Engineer: The target is archaeal ribonuclease P protein component 1, with this sequence: MGLQKHELIGLEVAIIRSTDPSLVGVRGKVIDETRNTLVVESSGREKRVPKRGTRFRFEVEGGVELDGRDIQYRPEDRIKKAR

The starting minibinder is: SKVDELYNELYKEVYKALVKYLDMDKEEKELALSHLKNISTYSREHGIPPEIVKSYFIDFLNSLAEDYPKEDFEKAYKEAMKIVEKYLKEIENQ

Computed backbone of the complex, before any changes:
Amino acid sequence: MGLQKHELIGLEVAIIRSTDPSLVGVRGKVIDETRNTLVVESSGREKRVPKRGTRFRFEVEGGVELDGRDIQYRPEDRIKKAR
Amino acid sequence: SKVDELYNELYKEVYKALVKYLDMDKEEKELALSHLKNISTYSREHGIPPEIVKSYFIDFLNSLAEDYPKEDFEKAYKEAMKIVEKYLKEIENQ
Repeated sequence: MGLQKHELIGLEVAIIRSTDPSLVGVRGKVIDETRNTLVVESSGREKRVPKRGTRFRFEVEGGVELDGRDIQYRPEDRIKKAR
Repeated sequence: SKVDELYNELYKEVYKALVKYLDMDKEEKELALSHLKNISTYSREHGIPPEIVKSYFIDFLNSLAEDYPKEDFEKAYKEAMKIVEKYLKEIENQ
């Protein structure tokens, strides 16, 4: 079962690649998710990280990398848009 | 400084080009503006060479390609890159 079918809030995440150079290497906990973003709490600050153009590493099952386009919608919407 | 001024204008002008051609909703506009500003701020603060700054803009713009009609994206891309090249050339001349 792929991580993209689960809620991501509460997971630890790292930004391993981004079209925004200021986001590369940001790490923290996912505290919210919108259609287009993950909100990551990093060093006491909230960062809105766009899903598009970003590759994430989630700290589950030994680390799972996902391209932001594979989680572009919230879980409840992803089944309808996953095609 | 003049360089600071040019970077501050650069991202705003690229944003205007995107809004001109792309039908972005409120969240998409906010994210695009924030992203473009971050590229300019990061590039200025770290003294990033112009060719690498150009690649940051290219990579960001291409990340939008699949989300808008091809004709609209191509117009936005063409105008945005003319702006990027103009400003980076002026920054180099400082």

Analyst: Every structure and outcome here is a computed prediction, and no binding was measured.

Engineer: The first mutant is Y42→F. The binder's Y42, on helix 2, rests against the target's P21 and S22.

Analyst: Predicted binding is essentially unchanged, so the starting design remains the incumbent. Phenylalanine covers the same residues, which suggests that the ring supplies the contact and the hydroxyl is dispensable.

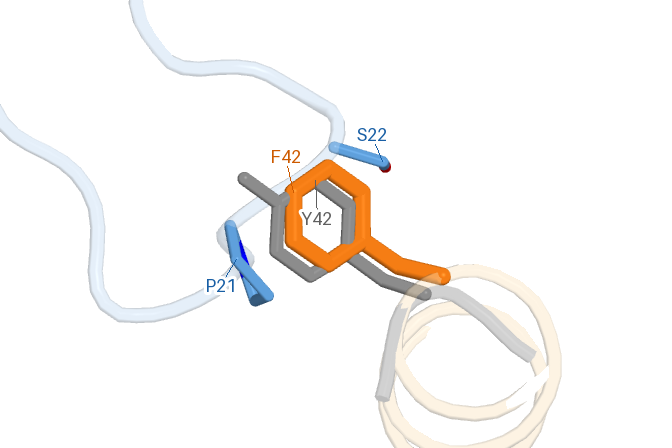
Y42→F is shown beside target P21 and S22, with the old side chain gray, the new one orange and target residues blue. Throughout, dashed lines are the polar contacts of just the one model drawn; a bond that most other predictions lack is treated as absent in the text.

Engineer: What about E28→Q? This helix 2 glutamate only grazes the target's N36.

Analyst: The model sees no real difference in binding. Glutamine grazes N36 too, while the binder's S63 stops packing against target R52. The charge at 28 seems to contribute little in this design.

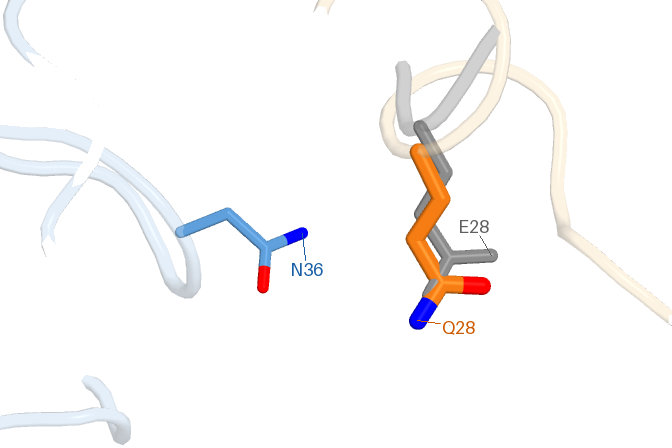
E28→Q is shown with target N36.

Engineer: Take E27→Q + L64→Q. On helix 2, E27 hydrogen-bonds to the target's T34 and N36, packs against N36 and forms a salt bridge with R48. L64, on helix 3, leans on target R52.

Analyst: Predicted binding holds level, and the incumbent stays. Q27 only brushes T34 and R48, Q64 makes no lasting contact, and the binder's S63 slips off R52. The contacts don't explain why these losses cost so little, but the salt bridge appears dispensable here.

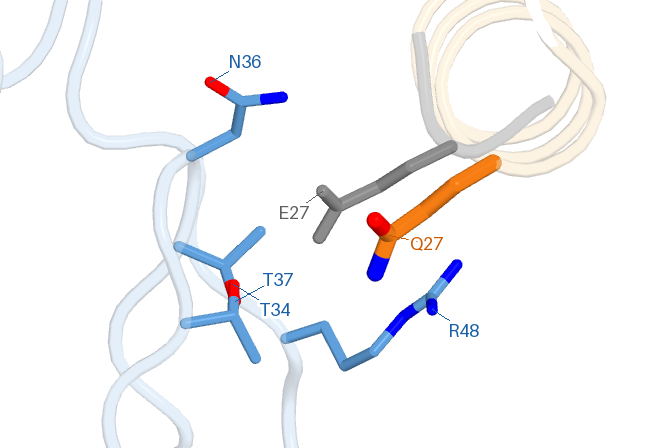
E27→Q is shown among target T34, N36, T37 and R48.

Engineer: How does Y42→K fare, replacing the ring that lies on target P21 and S22?

Analyst: It is predicted to weaken binding sharply, and the model cannot place the binder reliably. Proline packs well against aromatic faces, and a flexible, charged lysine probably makes a poor substitute.

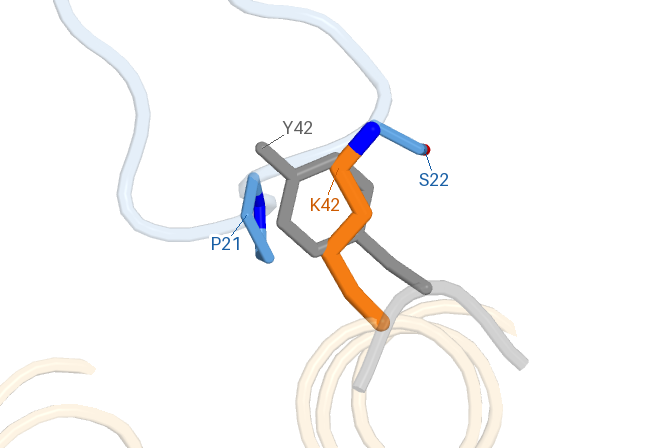
Y42→K is shown with target P21 and S22.

Engineer: And E30→D? On helix 2, E30 just reaches the target's R48.

Analyst: Binding is predicted to stay about the same. The shorter aspartate has no consistent contact with the target, so that faint touch was probably worth little. E30 stays.

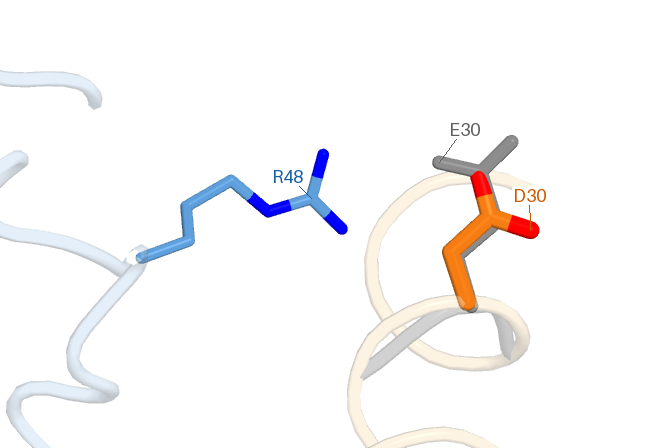
E30→D is shown near target R48.

Engineer: Consider E27→M + I39→M. E27 has its polar links to target T34, N36 and R48, while I39, also on helix 2, lightly touches target T19 and P21.

Analyst: The pair is predicted to weaken binding greatly, leaving no dependable bound arrangement. Methionine lacks glutamate's hydrogen-bonding ability at 27 and changes the shape at 39. Either could be responsible.

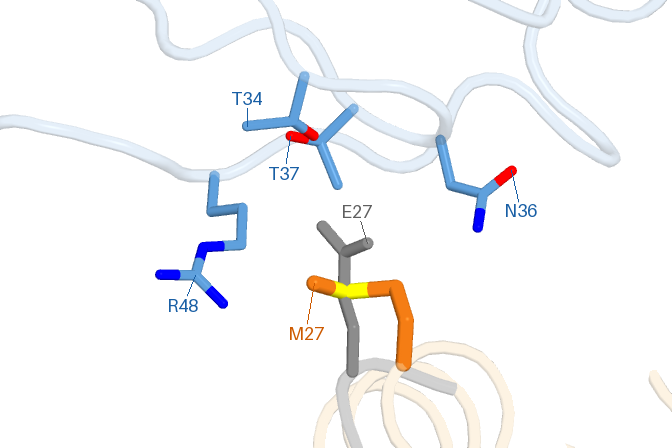
E27→M is shown with target T34, N36, T37 and R48.

Engineer: Next is Y42→L + D59→V. Y42 covers the target's P21 and S22, and D59, on helix 3, sits against its T19.

Analyst: Predicted binding falls steeply, and the binder's position becomes uncertain. Leucine is hydrophobic but has no flat face to offer the proline, which may matter. Valine also removes a charge beside T19, so the effects cannot be separated.

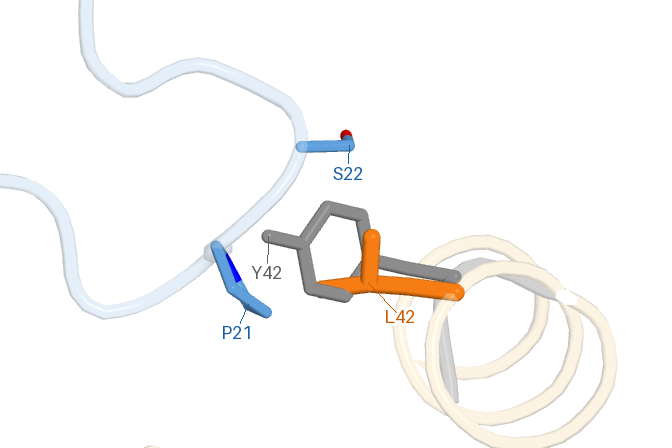
Y42→L is shown beside target P21 and S22.

Engineer: What happens with L31→Y? This helix 2 leucine packs against T37, on a target strand.

Analyst: That substitution alone is predicted to weaken binding severely. No trustworthy complex emerges. Leucine suits threonine's methyl group, and the likeliest explanation is that tyrosine is too bulky for the space.

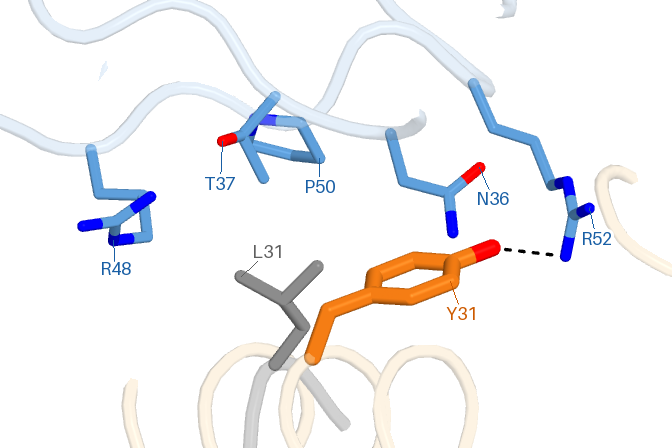
L31→Y is shown among target N36, T37, R48, P50 and R52.

Engineer: What of E27→H, swapping the glutamate that engages target T34, N36 and R48?

Analyst: It is predicted to weaken binding plainly, with the docking left in doubt. Since glutamine was tolerated alongside L64→Q, lost charge is unlikely to be the whole reason. Histidine's rigid ring may fit badly where a slender, flexible polar chain is accepted.

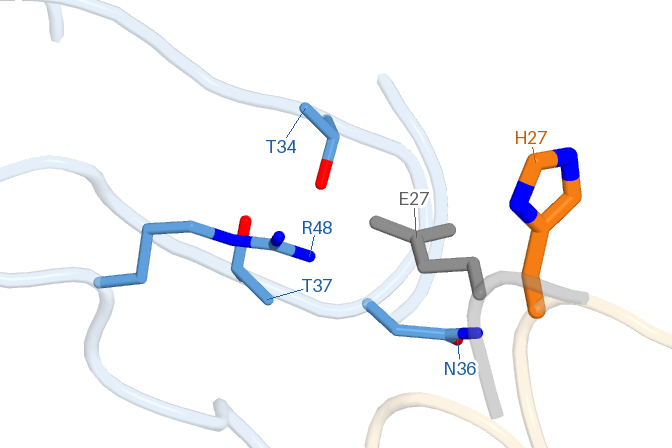
E27→H is shown with target T34, N36, T37 and R48.

Engineer: Now Y42→R, again at the contact with target P21 and S22.

Analyst: A large weakening of binding is predicted, and the model settles on no convincing placement. Arginine has a flat tip, but its charge and flexibility apparently make it as unsuitable as lysine.

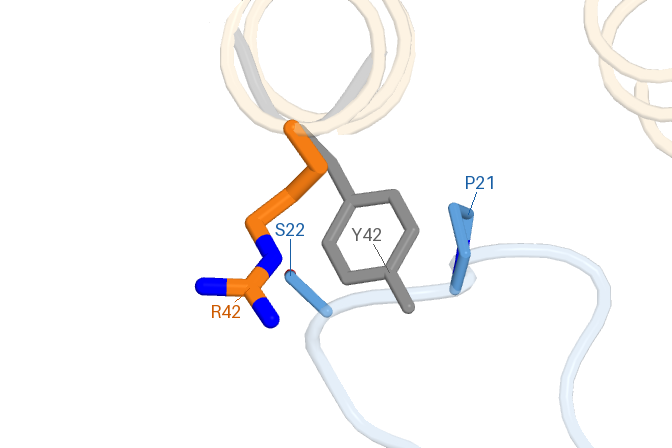
Y42→R is overlaid on the incumbent's pose, beside target P21 and S22.

Engineer: How about N38→D + Y56→R? N38, on helix 2, hydrogen-bonds to and packs against the target's D20. Y56, on helix 3, lies against target P21.

Analyst: Together they are predicted to weaken binding drastically, with no reliable structure for the complex. Aspartate would face a like charge at D20, and arginine takes an aromatic ring away from P21. Both are plausible causes, and neither is isolated.

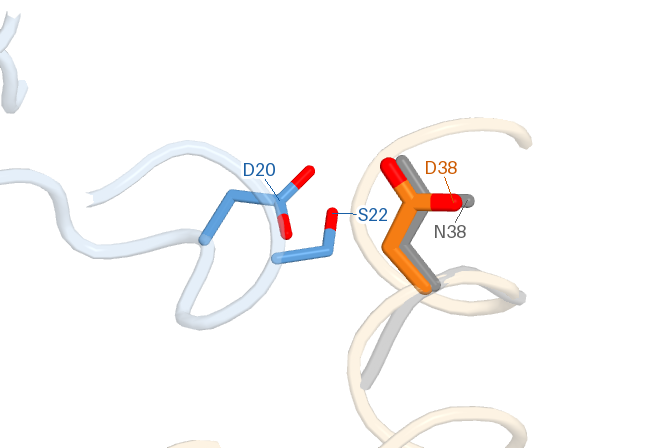
N38→D is overlaid on the incumbent's pose, near target D20 and S22.

Engineer: Then there is E66→D. E66 sits in a binder loop and skims the target's R69.

Analyst: No appreciable change in binding is predicted. Aspartate keeps the charge but makes no stable contact, suggesting that this touch is peripheral. The starting design is still the incumbent.

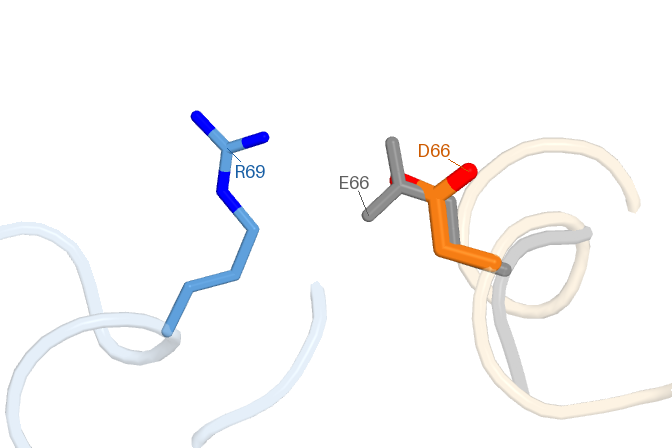
E66→D is shown near target R69.

Engineer: Take K29→R + S40→V. Both positions are on helix 2, and neither keeps up a contact with the target.

Analyst: This mutant is predicted to strengthen binding clearly, and it becomes the incumbent, carrying both substitutions forward. Neither new residue holds a target contact either, so direct interactions don't explain the gain. They might steady the binder's fold, but neither can be credited separately.

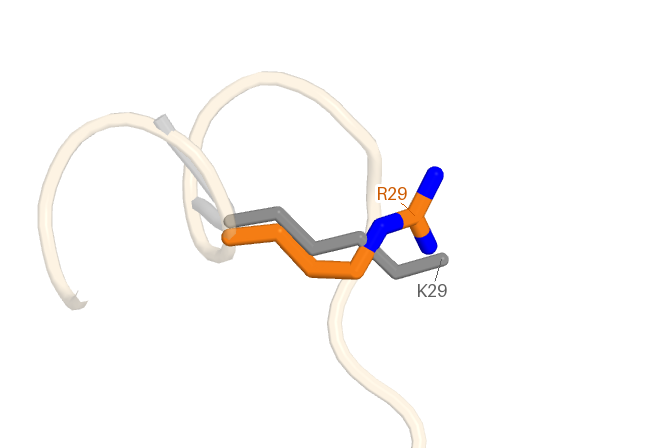
K29→R is shown, with no target residue close enough to draw.

Engineer: On that background, what about E27→N + S63→Y? E27 still engages target T34, N36 and R48. S63, on helix 3, packs against target R52 and makes backbone hydrogen bonds with R52 and R69.

Analyst: Predicted binding is much weaker, and how the binder would sit is unclear. Asparagine may be too short at 27, or tyrosine may crowd the target loop around R52.

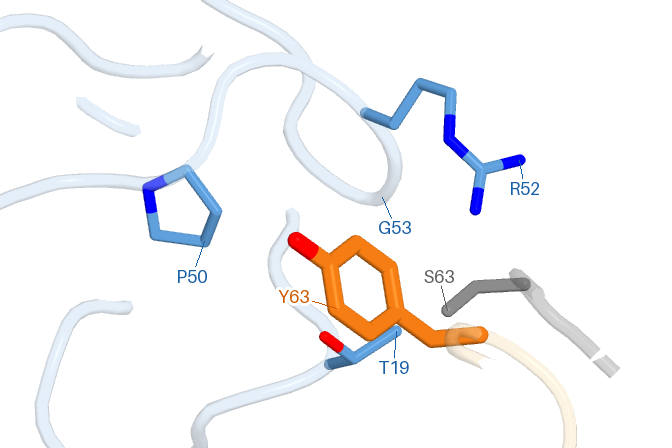
S63→Y is shown with target T19, P50, R52 and G53.

Engineer: And E27→W + D59→T? That changes the glutamate at target T34, N36 and R48, and the aspartate resting on target T19.

Analyst: The combination is predicted to weaken binding heavily and yields no credible docking. A bulky tryptophan in that polar patch would fit the trouble seen with histidine, although threonine at 59 may contribute.

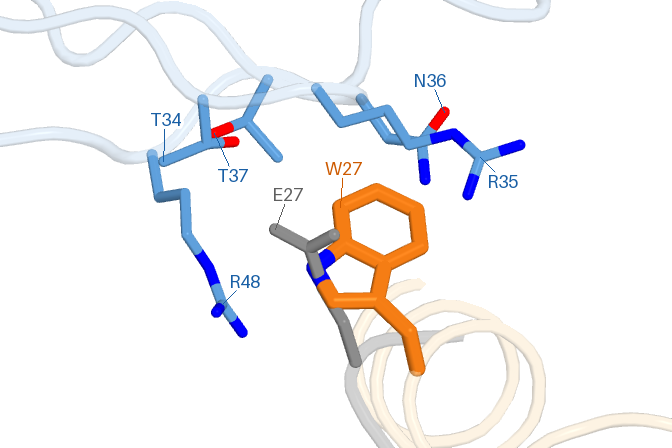
E27→W is shown among target T34, R35, N36, T37 and R48.

Engineer: What does I39→V do? In the incumbent, I39 makes only glancing contact with the target's P21.

Analyst: Binding comes out about even in the prediction, so isoleucine is kept. Valine brushes target T19 and P21, and the binder's H35 loses a hydrogen bond to T19. A slightly smaller branched side chain seems acceptable here.

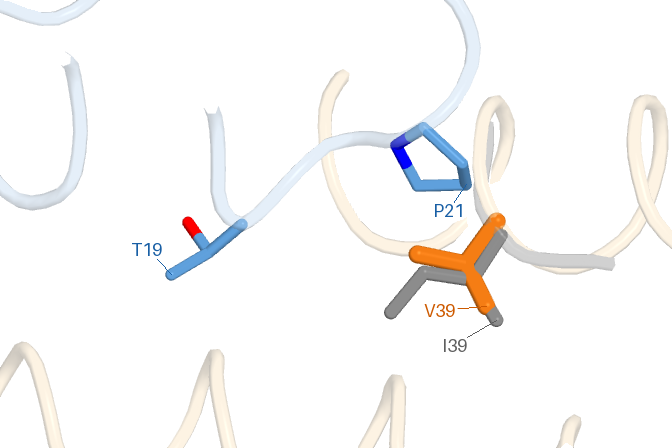
I39→V is shown with target T19 and P21.

Engineer: Consider N38→F + D59→Q. N38 hydrogen-bonds to and rests on target D20, and D59 lies against target T19.

Analyst: A major loss of binding is predicted, with no well-defined complex. Phenylalanine cannot donate a hydrogen bond to D20 and would press a nonpolar ring against its charge. That is a reasonable suspect, but the longer side chain at 59 cannot be excluded.

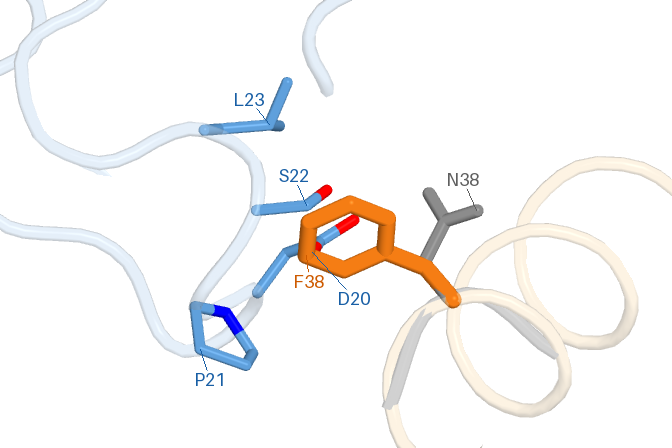
N38→F is overlaid on the incumbent's pose, near target D20, P21, S22 and L23.

Engineer: How does E27→R + Y42→E fare? E27 pairs with target R48 and bonds to T34 and N36, while Y42 covers target P21 and S22.

Analyst: These substitutions are predicted to weaken binding markedly, and the binder finds no secure position. Arginine would face the like charge of R48, and glutamate removes the ring from P21. Either could be enough.

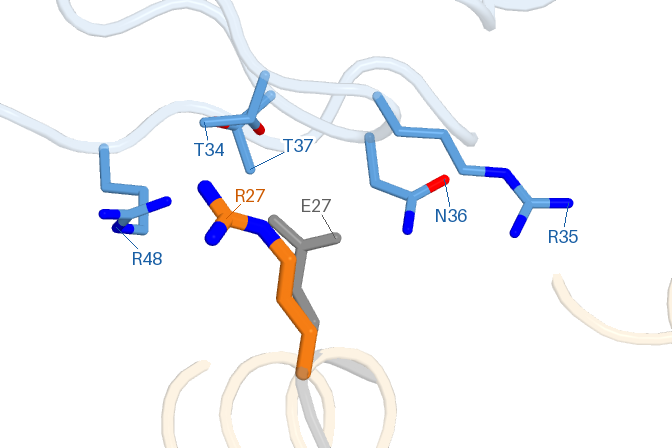
E27→R is overlaid on the incumbent's pose, among target T34, R35, N36, T37 and R48.

Engineer: What about H35→N? On helix 2, H35 hydrogen-bonds to the backbone of target T19 and D20 and to the T19 side chain, and packs against both residues.

Analyst: It is predicted to strengthen binding substantially, making this mutant the incumbent. Asparagine keeps the T19 hydrogen bonds and the packing on both residues, but gives up the bond to the D20 backbone. The binder's F60 now packs on T19 and its D67 on R52, while D59 and S63 lose their packing on those respective residues. The smaller amide may let the binder settle more snugly against the T19 loop.

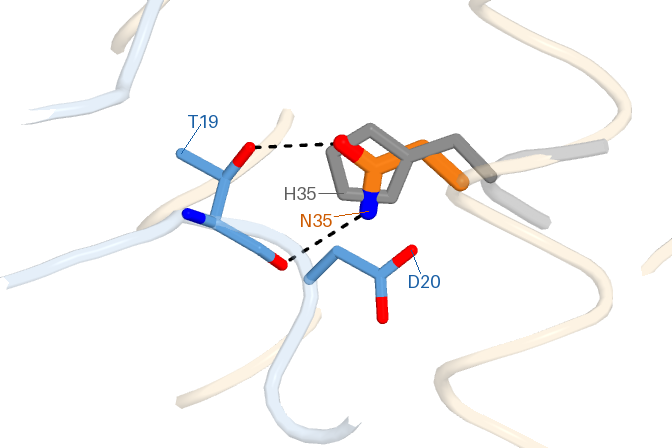
H35→N is shown with target T19 and D20.

Engineer: Which design is best overall?

Analyst: The one with K29→R + H35→N + S40→V, which has a confidently modelled interface and is predicted to bind far more strongly than the start. Its sequence is: SKVDELYNELYKEVYKALVKYLDMDKEERELALSNLKNIVTYSREHGIPPEIVKSYFIDFLNSLAEDYPKEDFEKAYKEAMKIVEKYLKEIENQ

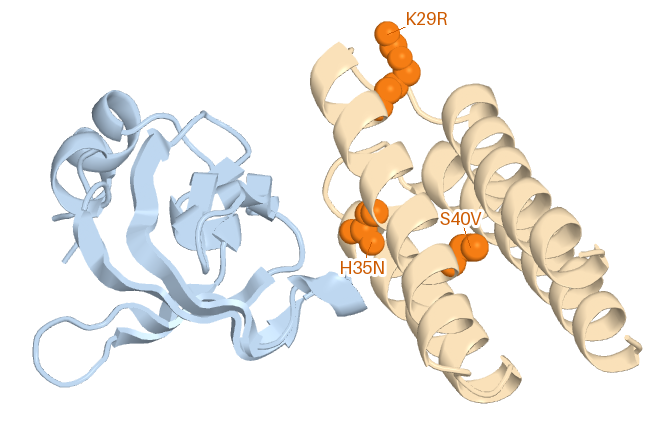
The final complex shows the target in pale blue and the binder in pale orange, with side chains that differ from the start as orange spheres.

Engineer: So what does this target want from a binder?

Analyst: The predictions favor a close fit along the target's T19 to S22. At binder position 35, asparagine is preferred to histidine for hydrogen bonding to T19. Position 42 favors an aromatic ring, tyrosine or phenylalanine, over P21 and S22, and position 39 accepts isoleucine or valine. N38 bonds to D20, Y56 packs on P21 and F60 on T19, though none of these was changed alone.

Along the target's T34 to T37, the predictions favor leucine at binder position 31 and a slender polar side chain at 27: glutamate, or apparently glutamine. In the final model, acidic binder residues also form salt bridges with target arginines, E27 and E30 with R48, E28 and D67 with R52, and E66 and D67 with R69. Several of these positions tolerated change earlier, so no single bridge is shown to be essential. Away from the interface, R29 and V40 are favored as a pair.

The clearest things to avoid, by these predictions, are lysine or arginine at 42, tyrosine at 31 and histidine at 27. An acid or a large nonpolar ring facing target D20, and a positive charge facing R48, also look unfavorable, although that evidence comes only from paired substitutions.